# Antibody Fv substitutions at the surface of a helix-hairpin-helix protein

The target is a protein from Pseudomonadota that contains a class 1 helix-hairpin-helix DNA-binding motif; the sequence shown may represent a single domain. The binder is an antibody Fv.

Target sequence: MASTRERASTREKTSTTNKAPTKKTLKAVKVNQATWQELAQSLPGIGEKRARAIVDYRKKNGKFKKADDLLNIPGIGEKILREMKPYLKI

Starting Fv sequences: VH: EVQLVESGGGVVQPGGSLRLSCVASGFTFSKTGMNWVRQAPGKGLEWVAFVGYDGSKQYYAESVRGRFTISRDDSKNTVFLQMDSLRPEDTAIYYCAKQPDLDSDSDSEYYFEHWGQGTLVTVSS VL: QSALTQPASVSGSPGQSITISCTGTSSDNLEYAEFSWYRQHPGEAPKAIIFDDSKRPSGISNRFSGSKFGNTASLTISGLQAEDEADYYCAAFPNIKRILFGGGTKVTVL

This is the structural model for those sequences.
């Protein structure tokens, strides 16, 4: 049995994780400009593999025009797209 | 217990039409993407069509595009495959298959989690 | 159309381990794709045995393991048993709009 959101929880850095809580209004990420690291950090359901796939796709095929264009990315189906939409800026 | 029960198969002449049904139970149908996958006699599996959980997205294999229409009726927990302009090469067992639903604990949507028993379609003169 | 190549058959004796390969072609970029595996006994529907390259659905024996390297997915069956005699199919999703299946591998237990 896999727990929910395990992918997001496994991407840790070695340093302390929670120095001071900040007000978070900066969860949205610009999908056409972000690095794969920023995508993986900001988008639920998106780890390194899927984040690199997003970047490689836009390099080969041009900028995304709408959220549904992300369905062209391996591993991004209806569930993950629905979960990540609030965090996307196109 | 998840169950998927296909029906509507039969023998039809080339150019004819059939409508397949798949009645679902044991899971939240309205949160689940559904697929048809076929298997010609003695051959391997071939994906045919997908309908998204809310019906807004439909995708088809190139071999059937323009001839087959997938749809769903959530009030009956049923997915359909309308097959028009049938050809001998459409002869196959047609399976209904579900992907994991939106509330699944897994982030992976990309497999056919459960399959029905299949219904046989024979296209011959 | 499928671009996944599997061997037509693989055999082994009870208790041995066997591995089935599933290789994509260069025309389908499967570096990022997720692979799944299905077992089909004669006269039965396929059943999922591996998803997300290496994960097992509930109820699937840990004798089945999956892996992926580049464009090649592998299914390993350890402790081979008579009931493992079946056809095995790999599948890959380049995206939600395209699903690829391998041609299938008949496993024979000698």
């Amino acid at each position: 049995m896999a727990s929910t959101r395990e992918r997001a929880s496994t991407r840790e850095k070695t340093s302390t994780t929670n120095k001071a809580p900040t007000k978070k209004t900066l969860k949205a990420v610009k999908v056409n400009q972000a690095t794969w690291q920023e995508l993986a950090q900001s988008l639920p359901g998106i780890g390194e593999k899927r984040a690199r796939a997003i970047v490689d796709y836009r390099k080969k095929n041009g900028k995304f025009k709408k959220a549904d264009d992300l369905l062209n990315i391996p591993g991004i189906g209806e569930k993950i797209l629905r979960e990540m939409k609030p965090y996307l800026k196109i | 217990e998840v169950q998927l029960v296909e029906s509507g198969g039969g023998v039809v002449q080339p150019g004819g039409s059939l409508r397949l049904s798949c009645v679902a139970s044991g899971f939240t149908f309205s949160k689940t993407g559904m697929n048809w996958v076929r298997q010609a006699p003695g051959k391997g599996l071939e994906w045919v069509a997908f309908v998204g959980y809310d019906g807004s997205k439909q995708y088809y294999a190139e071999s059937v595009r323009g001839r087959f229409t997938i749809s769903r009726d959530d009030s009956k927990n049923t997915v359909f495959l309308q097959m028009d302009s049938l050809r001998p090469e459409d002869t196959a067992i047609y399976y209904c298959a579900k992907q994991p639903d939106l509330d699944s604990d897994s982030d992976s949507e990309y497999y056919f989690e459960h399959w029905g028993q299949g219904t046989l379609v024979t296209v011959s003169s | 159309q499928s671009a996944l190549t599997q061997p037509a058959s693989v055999s082994g004796s009870p208790g041995q381990s066997i591995t089935i390969s599933c290789t994509g072609t260069s025309s389908d970029n499967l570096e990022y794709a997720e692979f799944s595996w299905y077992r089909q006994h004669p006269g039965e529907a396929p059943k999922a045995i591996i998803f997300d390259d290496s994960k097992r659905p509930s109820g699937i024996s840990n004798r089945f393991s999956g892996s992926k390297f580049g464009n090649t997915a592998s299914l390993t069956i350890s402790g081979l048993q008579a009931e493992d005699e079946a056809d095995y199919y790999c599948a890959a999703f380049p995206n939600i709009k395209r699903i690829l299946f391998g041609g299938g591998t008949k496993v024979t237990v000698l």

The site centres on a glycine-rich loop, I73 to G77, and the helices around it. D68, L71 and N72 precede the loop, E78 begins the helix that follows it, and a nearby helix presents K49, R50, R52, A53 and D56.

Binder residues carry the prefix H: (heavy chain) or L: (light chain), and target residues have no prefix. Numbering is sequential along each chain rather than by an antibody scheme. All structures and changes in binding are computational predictions, not measurements. Each trial makes one substitution in the parent, the best design up to that point, and is judged against it.

## CDR-H2 and CDR-H3 around the E78 helix

In trial 1, H:K57->R in CDR-H2 is predicted to boost binding. The lysine forms a salt bridge with D68 and rests against L71. Arginine keeps these interactions and also pairs with and packs against E78, while H:Y110 gains contact with I76. The broad guanidinium group probably helps by spanning the acidic residues, despite approaching the positive K85. The substitution is carried forward.

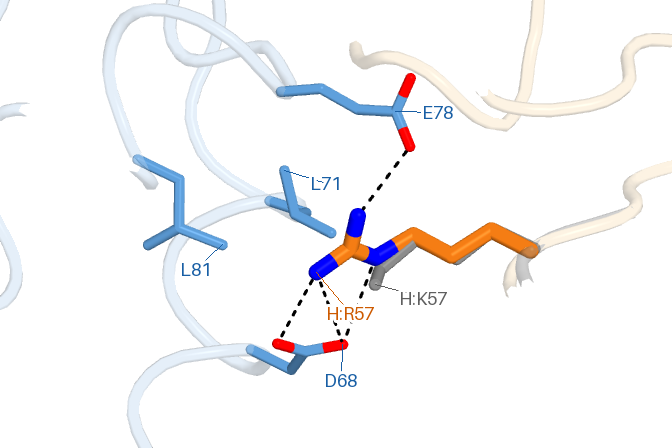
H:K57->R with D68, L71, E78 and L81; close-ups show the old side chain in gray, the new one in orange and target residues in blue. Only one of the repeated predictions is pictured each time, with dashes for its possible hydrogen bonds; the text goes by what most predictions agree on, which may be fewer bonds.

Trial 2 introduces H:E109->L in CDR-H3, and predicted affinity decreases. The glutamate hydrogen-bonds to the backbone of G77, E78, K79 and I80, whereas leucine only lies against K79. Contacts of H:F50 with E78 and H:Y110 with I76 also disappear. Backbone NH groups exposed at the start of a helix are good partners for a carboxylate, which suggests a capping role that leucine cannot fill.

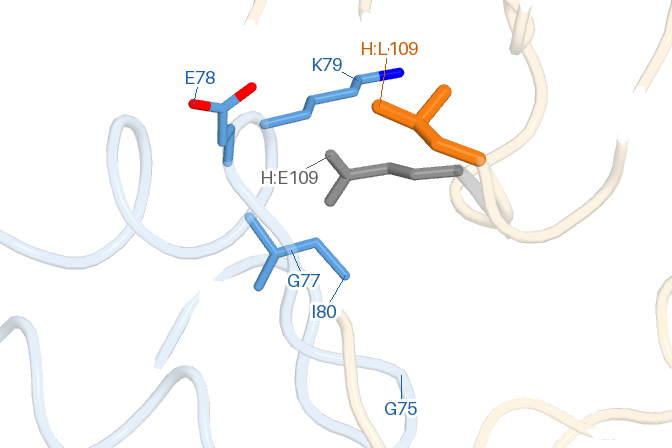
H:E109->L with G75, G77, E78, K79 and I80.

In trial 3, H:D107->W, also in CDR-H3, is predicted to be beneficial. Aspartate only grazes R50 and I80. Tryptophan lies against P44, G45, K79, I80 and E83, and its backbone hydrogen-bonds to R50. Covering this surface with a large ring apparently outweighs the loss of H:R57 packing against E78 and of the L:K97 hydrogen bond to N72. H:W107 joins the parent.

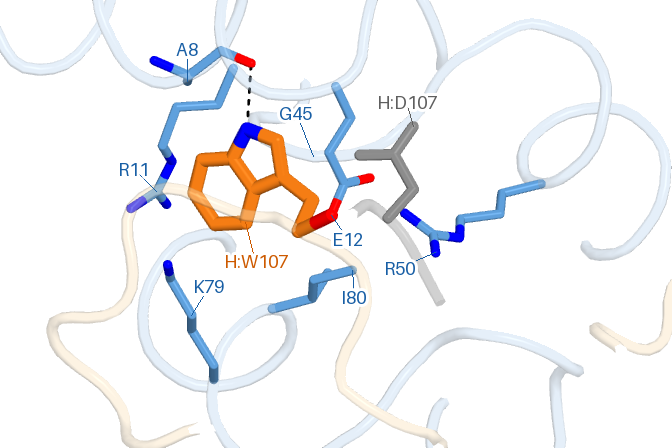
H:D107->W with A8, R11, E12, G45, R50, K79 and I80.

## The light- and heavy-chain flanks

Trial 4 tests L:P94->M in CDR-L3, which is predicted to be neutral. Both residues sit at the margin of N72, I73 and P74, so the longer side chain finds nothing new to engage. Added contacts of H:R57 with E78 and L:E34 with G75 bring no evident advantage, and the proline stays.

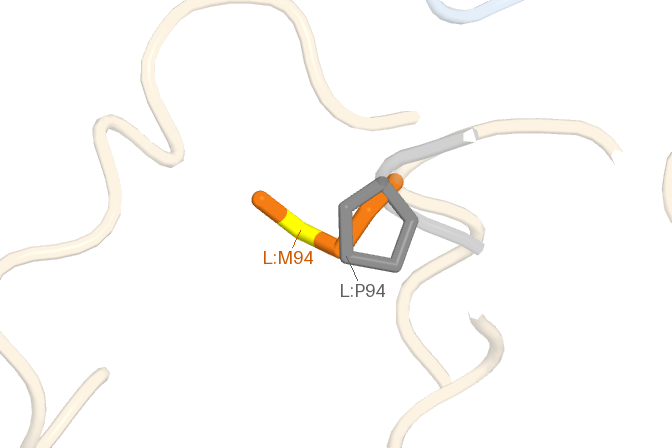
L:P94->M, with no target residue near enough to be drawn.

With H:S106->T in CDR-H3, trial 5 leaves predicted affinity essentially unchanged. Either residue hydrogen-bonds to K79 through its own backbone, an interaction that presumably depends little on an extra methyl group. The parent keeps serine.

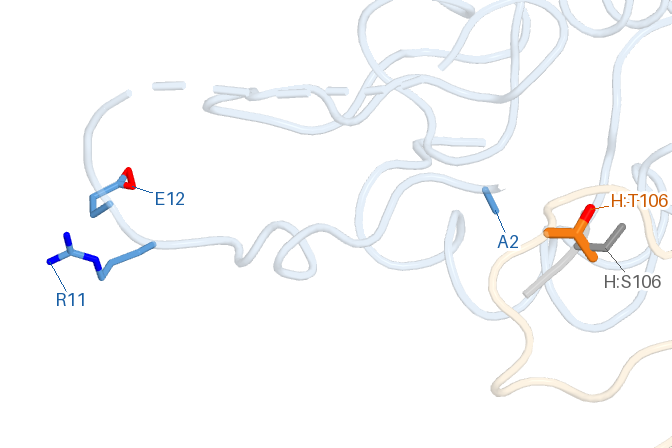
H:S106->T with A2, R11 and E12.

In trial 6, H:Y53->R in CDR-H2 is predicted to diminish binding. Arginine preserves the tyrosine's backbone hydrogen bond and packing with E78 and adds a salt bridge to that residue, but it also brings positive charge close to R82. Repulsion, loss of the aromatic ring or both may cost more than the new ion pair provides.

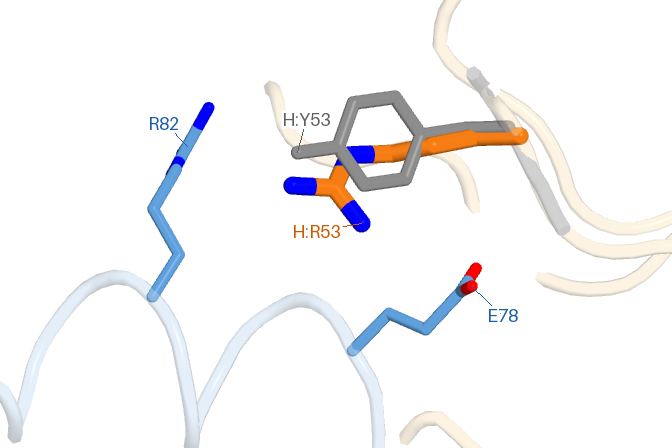
H:Y53->R with E78 and R82.

Trial 7, L:E34->I in CDR-L1, is predicted to be deleterious. The glutamate forms a salt bridge with R50, while isoleucine merely brushes K49, R50 and G75. The backbone bond from H:W107 to R50 is lost too. H:R57 gains packing against E78, and R82 gains a backbone hydrogen bond from H:L102 and a salt bridge with H:D103, but these do not appear to compensate for depriving R50 of its partners.

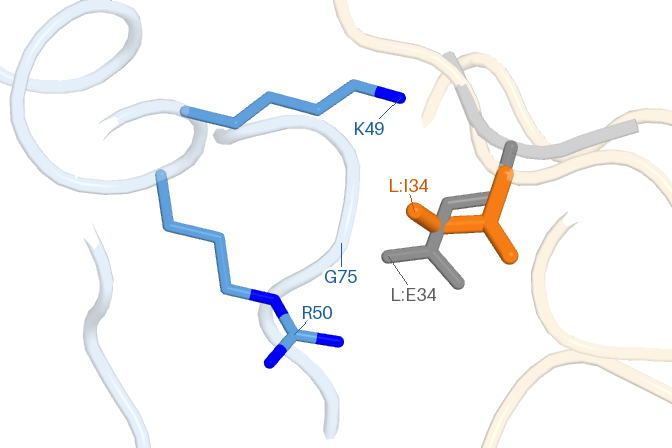
L:E34->I with K49, R50 and G75.

In trial 8, L:N95->L in CDR-L3 is predicted to be harmful. Asparagine sits against N72, whereas leucine makes only glancing contact with N72 and I73. The side chains are similar in size, so the flat, polar amide probably suits this polar neighbour better than a branched hydrocarbon does.

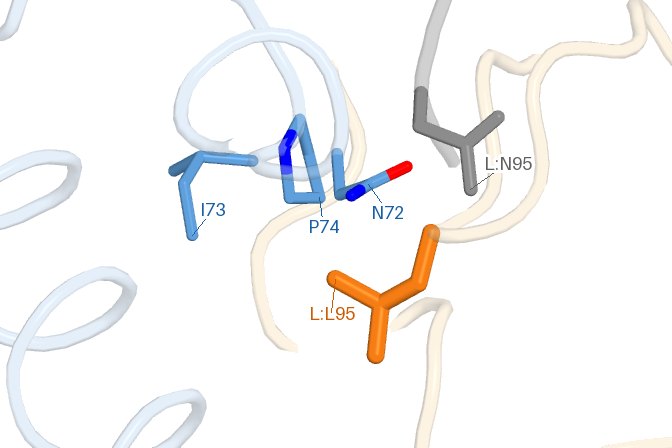
L:N95->L with N72, I73 and P74, the old binder superimposed on the new pose.

## CDR-H3 beside K79

Trial 9 makes the substitution H:E109->F, and predicted affinity decreases. The glutamate's hydrogen bonds to the G77 to I80 backbone vanish, and phenylalanine makes no persistent target contact, although L:K97 recovers its bond to N72. Together with the leucine result, this suggests that hydrophobic bulk, aliphatic or aromatic, cannot replace a hydrogen-bond acceptor at this helix end.

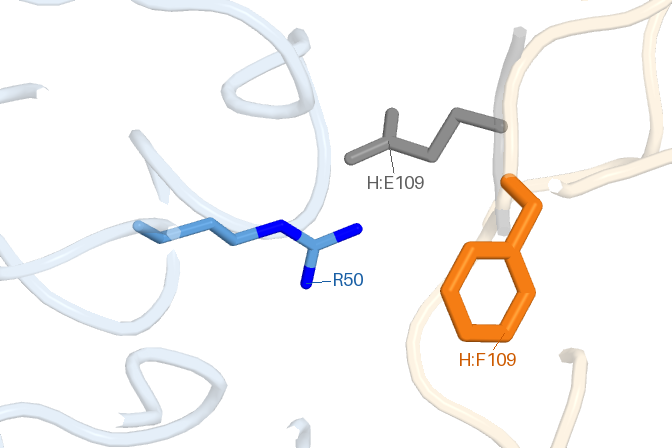
H:E109->F with R50, the old binder superimposed on the new pose.

In trial 10, H:W107->K is predicted to diminish binding. Lysine forms a salt bridge with E83 but gives up the tryptophan's broad packing and its backbone bond to R50. The return of H:R57 packing against E78 and of the L:K97 bond to N72 does not offset this. Because tryptophan is favored over both aspartate and lysine, surface coverage seems more valuable here than charge of either sign.

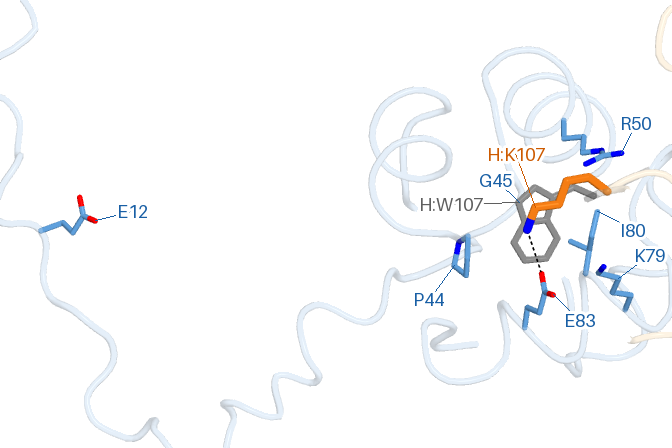
H:W107->K with E12, P44, G45, R50, K79, I80 and E83.

## Light-chain loops around P74

Trial 11 tests L:Y32->F in CDR-L1, which is predicted to be harmless. Removing the hydroxyl eliminates a hydrogen bond to D56, but the ring still lies against K49, R52, A53, D56 and P74. Ring packing therefore appears to matter more than that bond. With no predicted gain, the parent retains tyrosine.

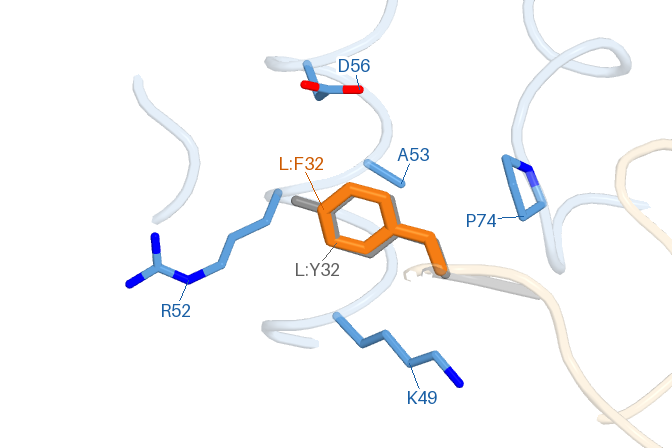
L:Y32->F with K49, R52, A53, D56 and P74.

In trial 12, L:N29->Q in CDR-L1 has little effect on predicted affinity. Asparagine only skims P74, and glutamine has no lasting contact with the target. The position seems peripheral, and the substitution is not kept.

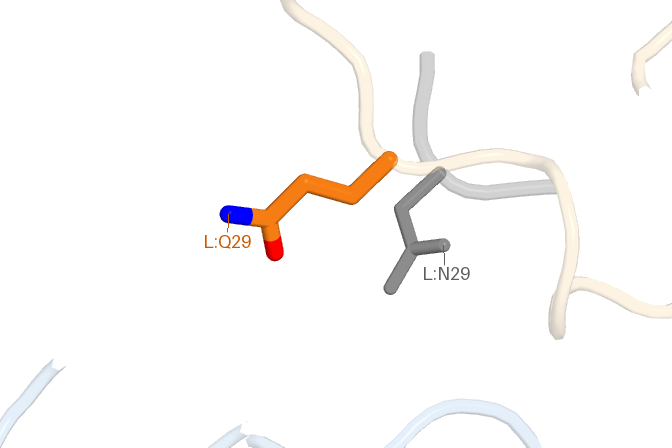
L:N29->Q, with no target residue near enough to be drawn.

Trial 13, L:F93->W in CDR-L3, is predicted to be neutral. Contact with P74 is marginal before and after, suggesting that the larger ring covers no useful additional surface. Phenylalanine remains in the parent.

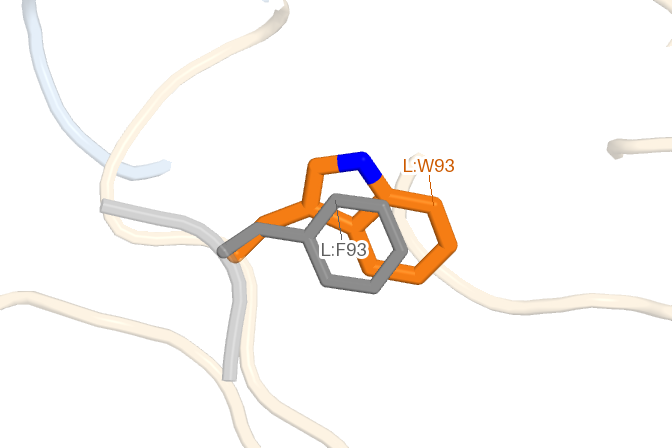
L:F93->W, with no target residue near enough to be drawn.

## The glycine-rich loop and adjoining helices

In trial 14, H:S108->G in CDR-H3 is predicted to be deleterious. Serine has only slight contact with R50, and glycine has no stable target contact. The neighbouring H:E109, however, loses its hydrogen bond to the G77 backbone, while L:K97 regains its bond to N72. Glycine may loosen the loop that positions the glutamate, which would explain why a residue with so little direct contact matters.

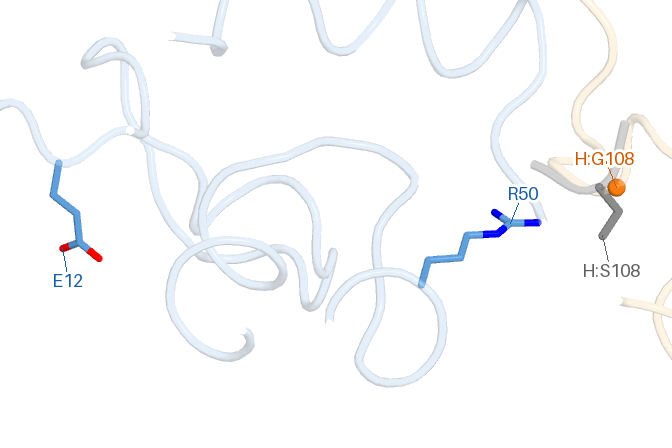
H:S108->G with E12 and R50.

Trial 15 introduces H:Y110->E in CDR-H3, and predicted affinity increases. Tyrosine lies along G75, I76 and G77 and hydrogen-bonds to the I76 backbone. Glutamate has a smaller footprint, touching G75 and bonding to its backbone instead. A carboxylate may suit this exposed backbone on a generally basic target, although the contacts alone do not fully explain the gain. The L:K97 bond to N72 also returns, but it does so in several unfavorable trials as well. H:E110 is carried forward.

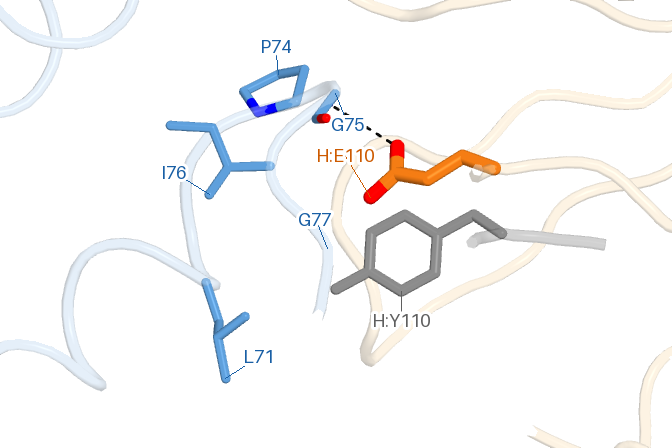
H:Y110->E with L71, P74, G75, I76 and G77.

In trial 16, L:Y32->W in CDR-L1 is predicted to be neutral. Tryptophan reproduces the tyrosine's packing against K49, R52, A53, D56 and P74 and also hydrogen-bonds to D56, while L:K97 loses its bond to N72. Taken with the phenylalanine result, this points to a surface that accepts different aromatic rings about equally. Tyrosine is retained.

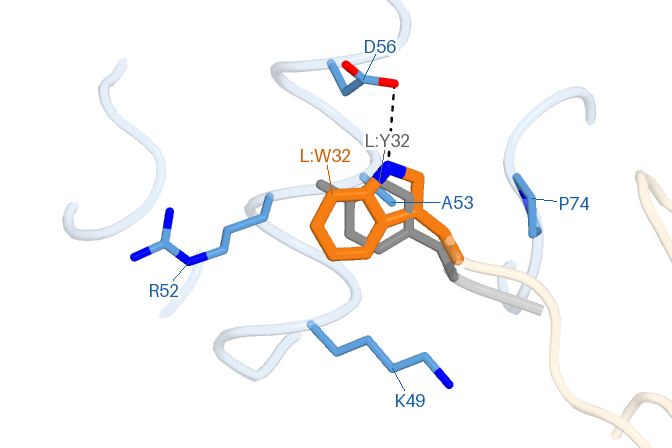
L:Y32->W with K49, R52, A53, D56 and P74.

Trial 17 tests H:Y53->F in CDR-H2, which is predicted to be harmless. The backbone hydrogen bond and packing with E78 both persist, so the hydroxyl appears dispensable. The contrast with arginine suggests that an uncharged aromatic ring suits this position. The parent is unchanged.

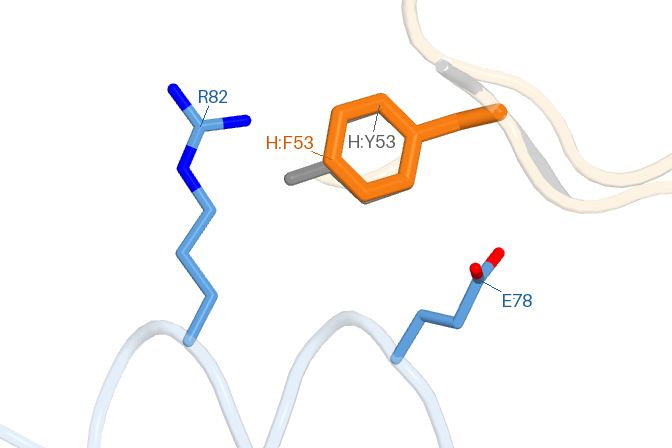
H:Y53->F with E78 and R82.

## The interface as a whole

The best design combines H:K57->R, H:D107->W and H:Y110->E with the original light chain. It is predicted to bind far better than the starting Fv, and its interface is modelled with confidence.

Final Fv sequences: VH: EVQLVESGGGVVQPGGSLRLSCVASGFTFSKTGMNWVRQAPGKGLEWVAFVGYDGSRQYYAESVRGRFTISRDDSKNTVFLQMDSLRPEDTAIYYCAKQPDLDSDSWSEEYFEHWGQGTLVTVSS VL: QSALTQPASVSGSPGQSITISCTGTSSDNLEYAEFSWYRQHPGEAPKAIIFDDSKRPSGISNRFSGSKFGNTASLTISGLQAEDEADYYCAAFPNIKRILFGGGTKVTVL

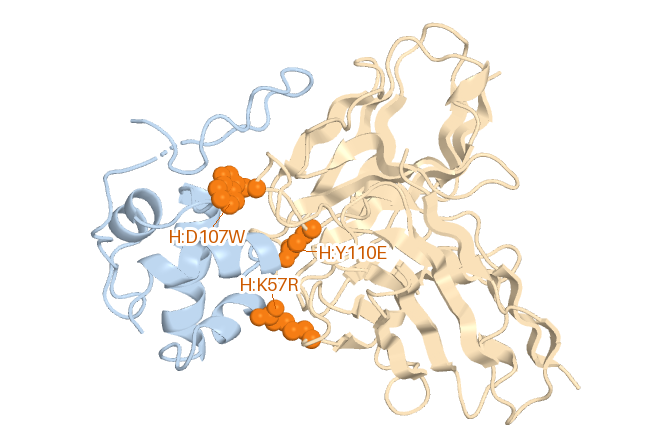
The whole final complex, with the target in pale blue, the binder in pale orange and the side chains that differ from the start as orange spheres.

The predictions favor an interface built around CDR-H3, with glutamates at H:109 and H:110 accepting hydrogen bonds from the target backbone between G75 and I80. Beside them, they favor tryptophan at H:107 to cover the surface formed by P44, G45, K79, I80 and E83, and serine over glycine at H:108, probably to support the loop.

On the heavy-chain flank, the preferred residues are arginine at H:57, reaching both D68 and E78, and tyrosine or phenylalanine at H:53. On the light chain, they are glutamate at L:34 opposite R50, asparagine at L:95 against N72, and any of the tested aromatic residues at L:32. The substitutions tried at H:106, L:29, L:93 and L:94 offer no predicted advantage.

The predictions argue against hydrophobic replacements for H:E109, L:E34 or L:N95, against a charged side chain in place of H:W107, and against arginine at H:53 near R82. A new salt bridge does not by itself raise predicted affinity on this target: it accompanies a gain at H:57, where the existing contacts are kept, but a loss at H:53 and H:107, where an aromatic ring is sacrificed.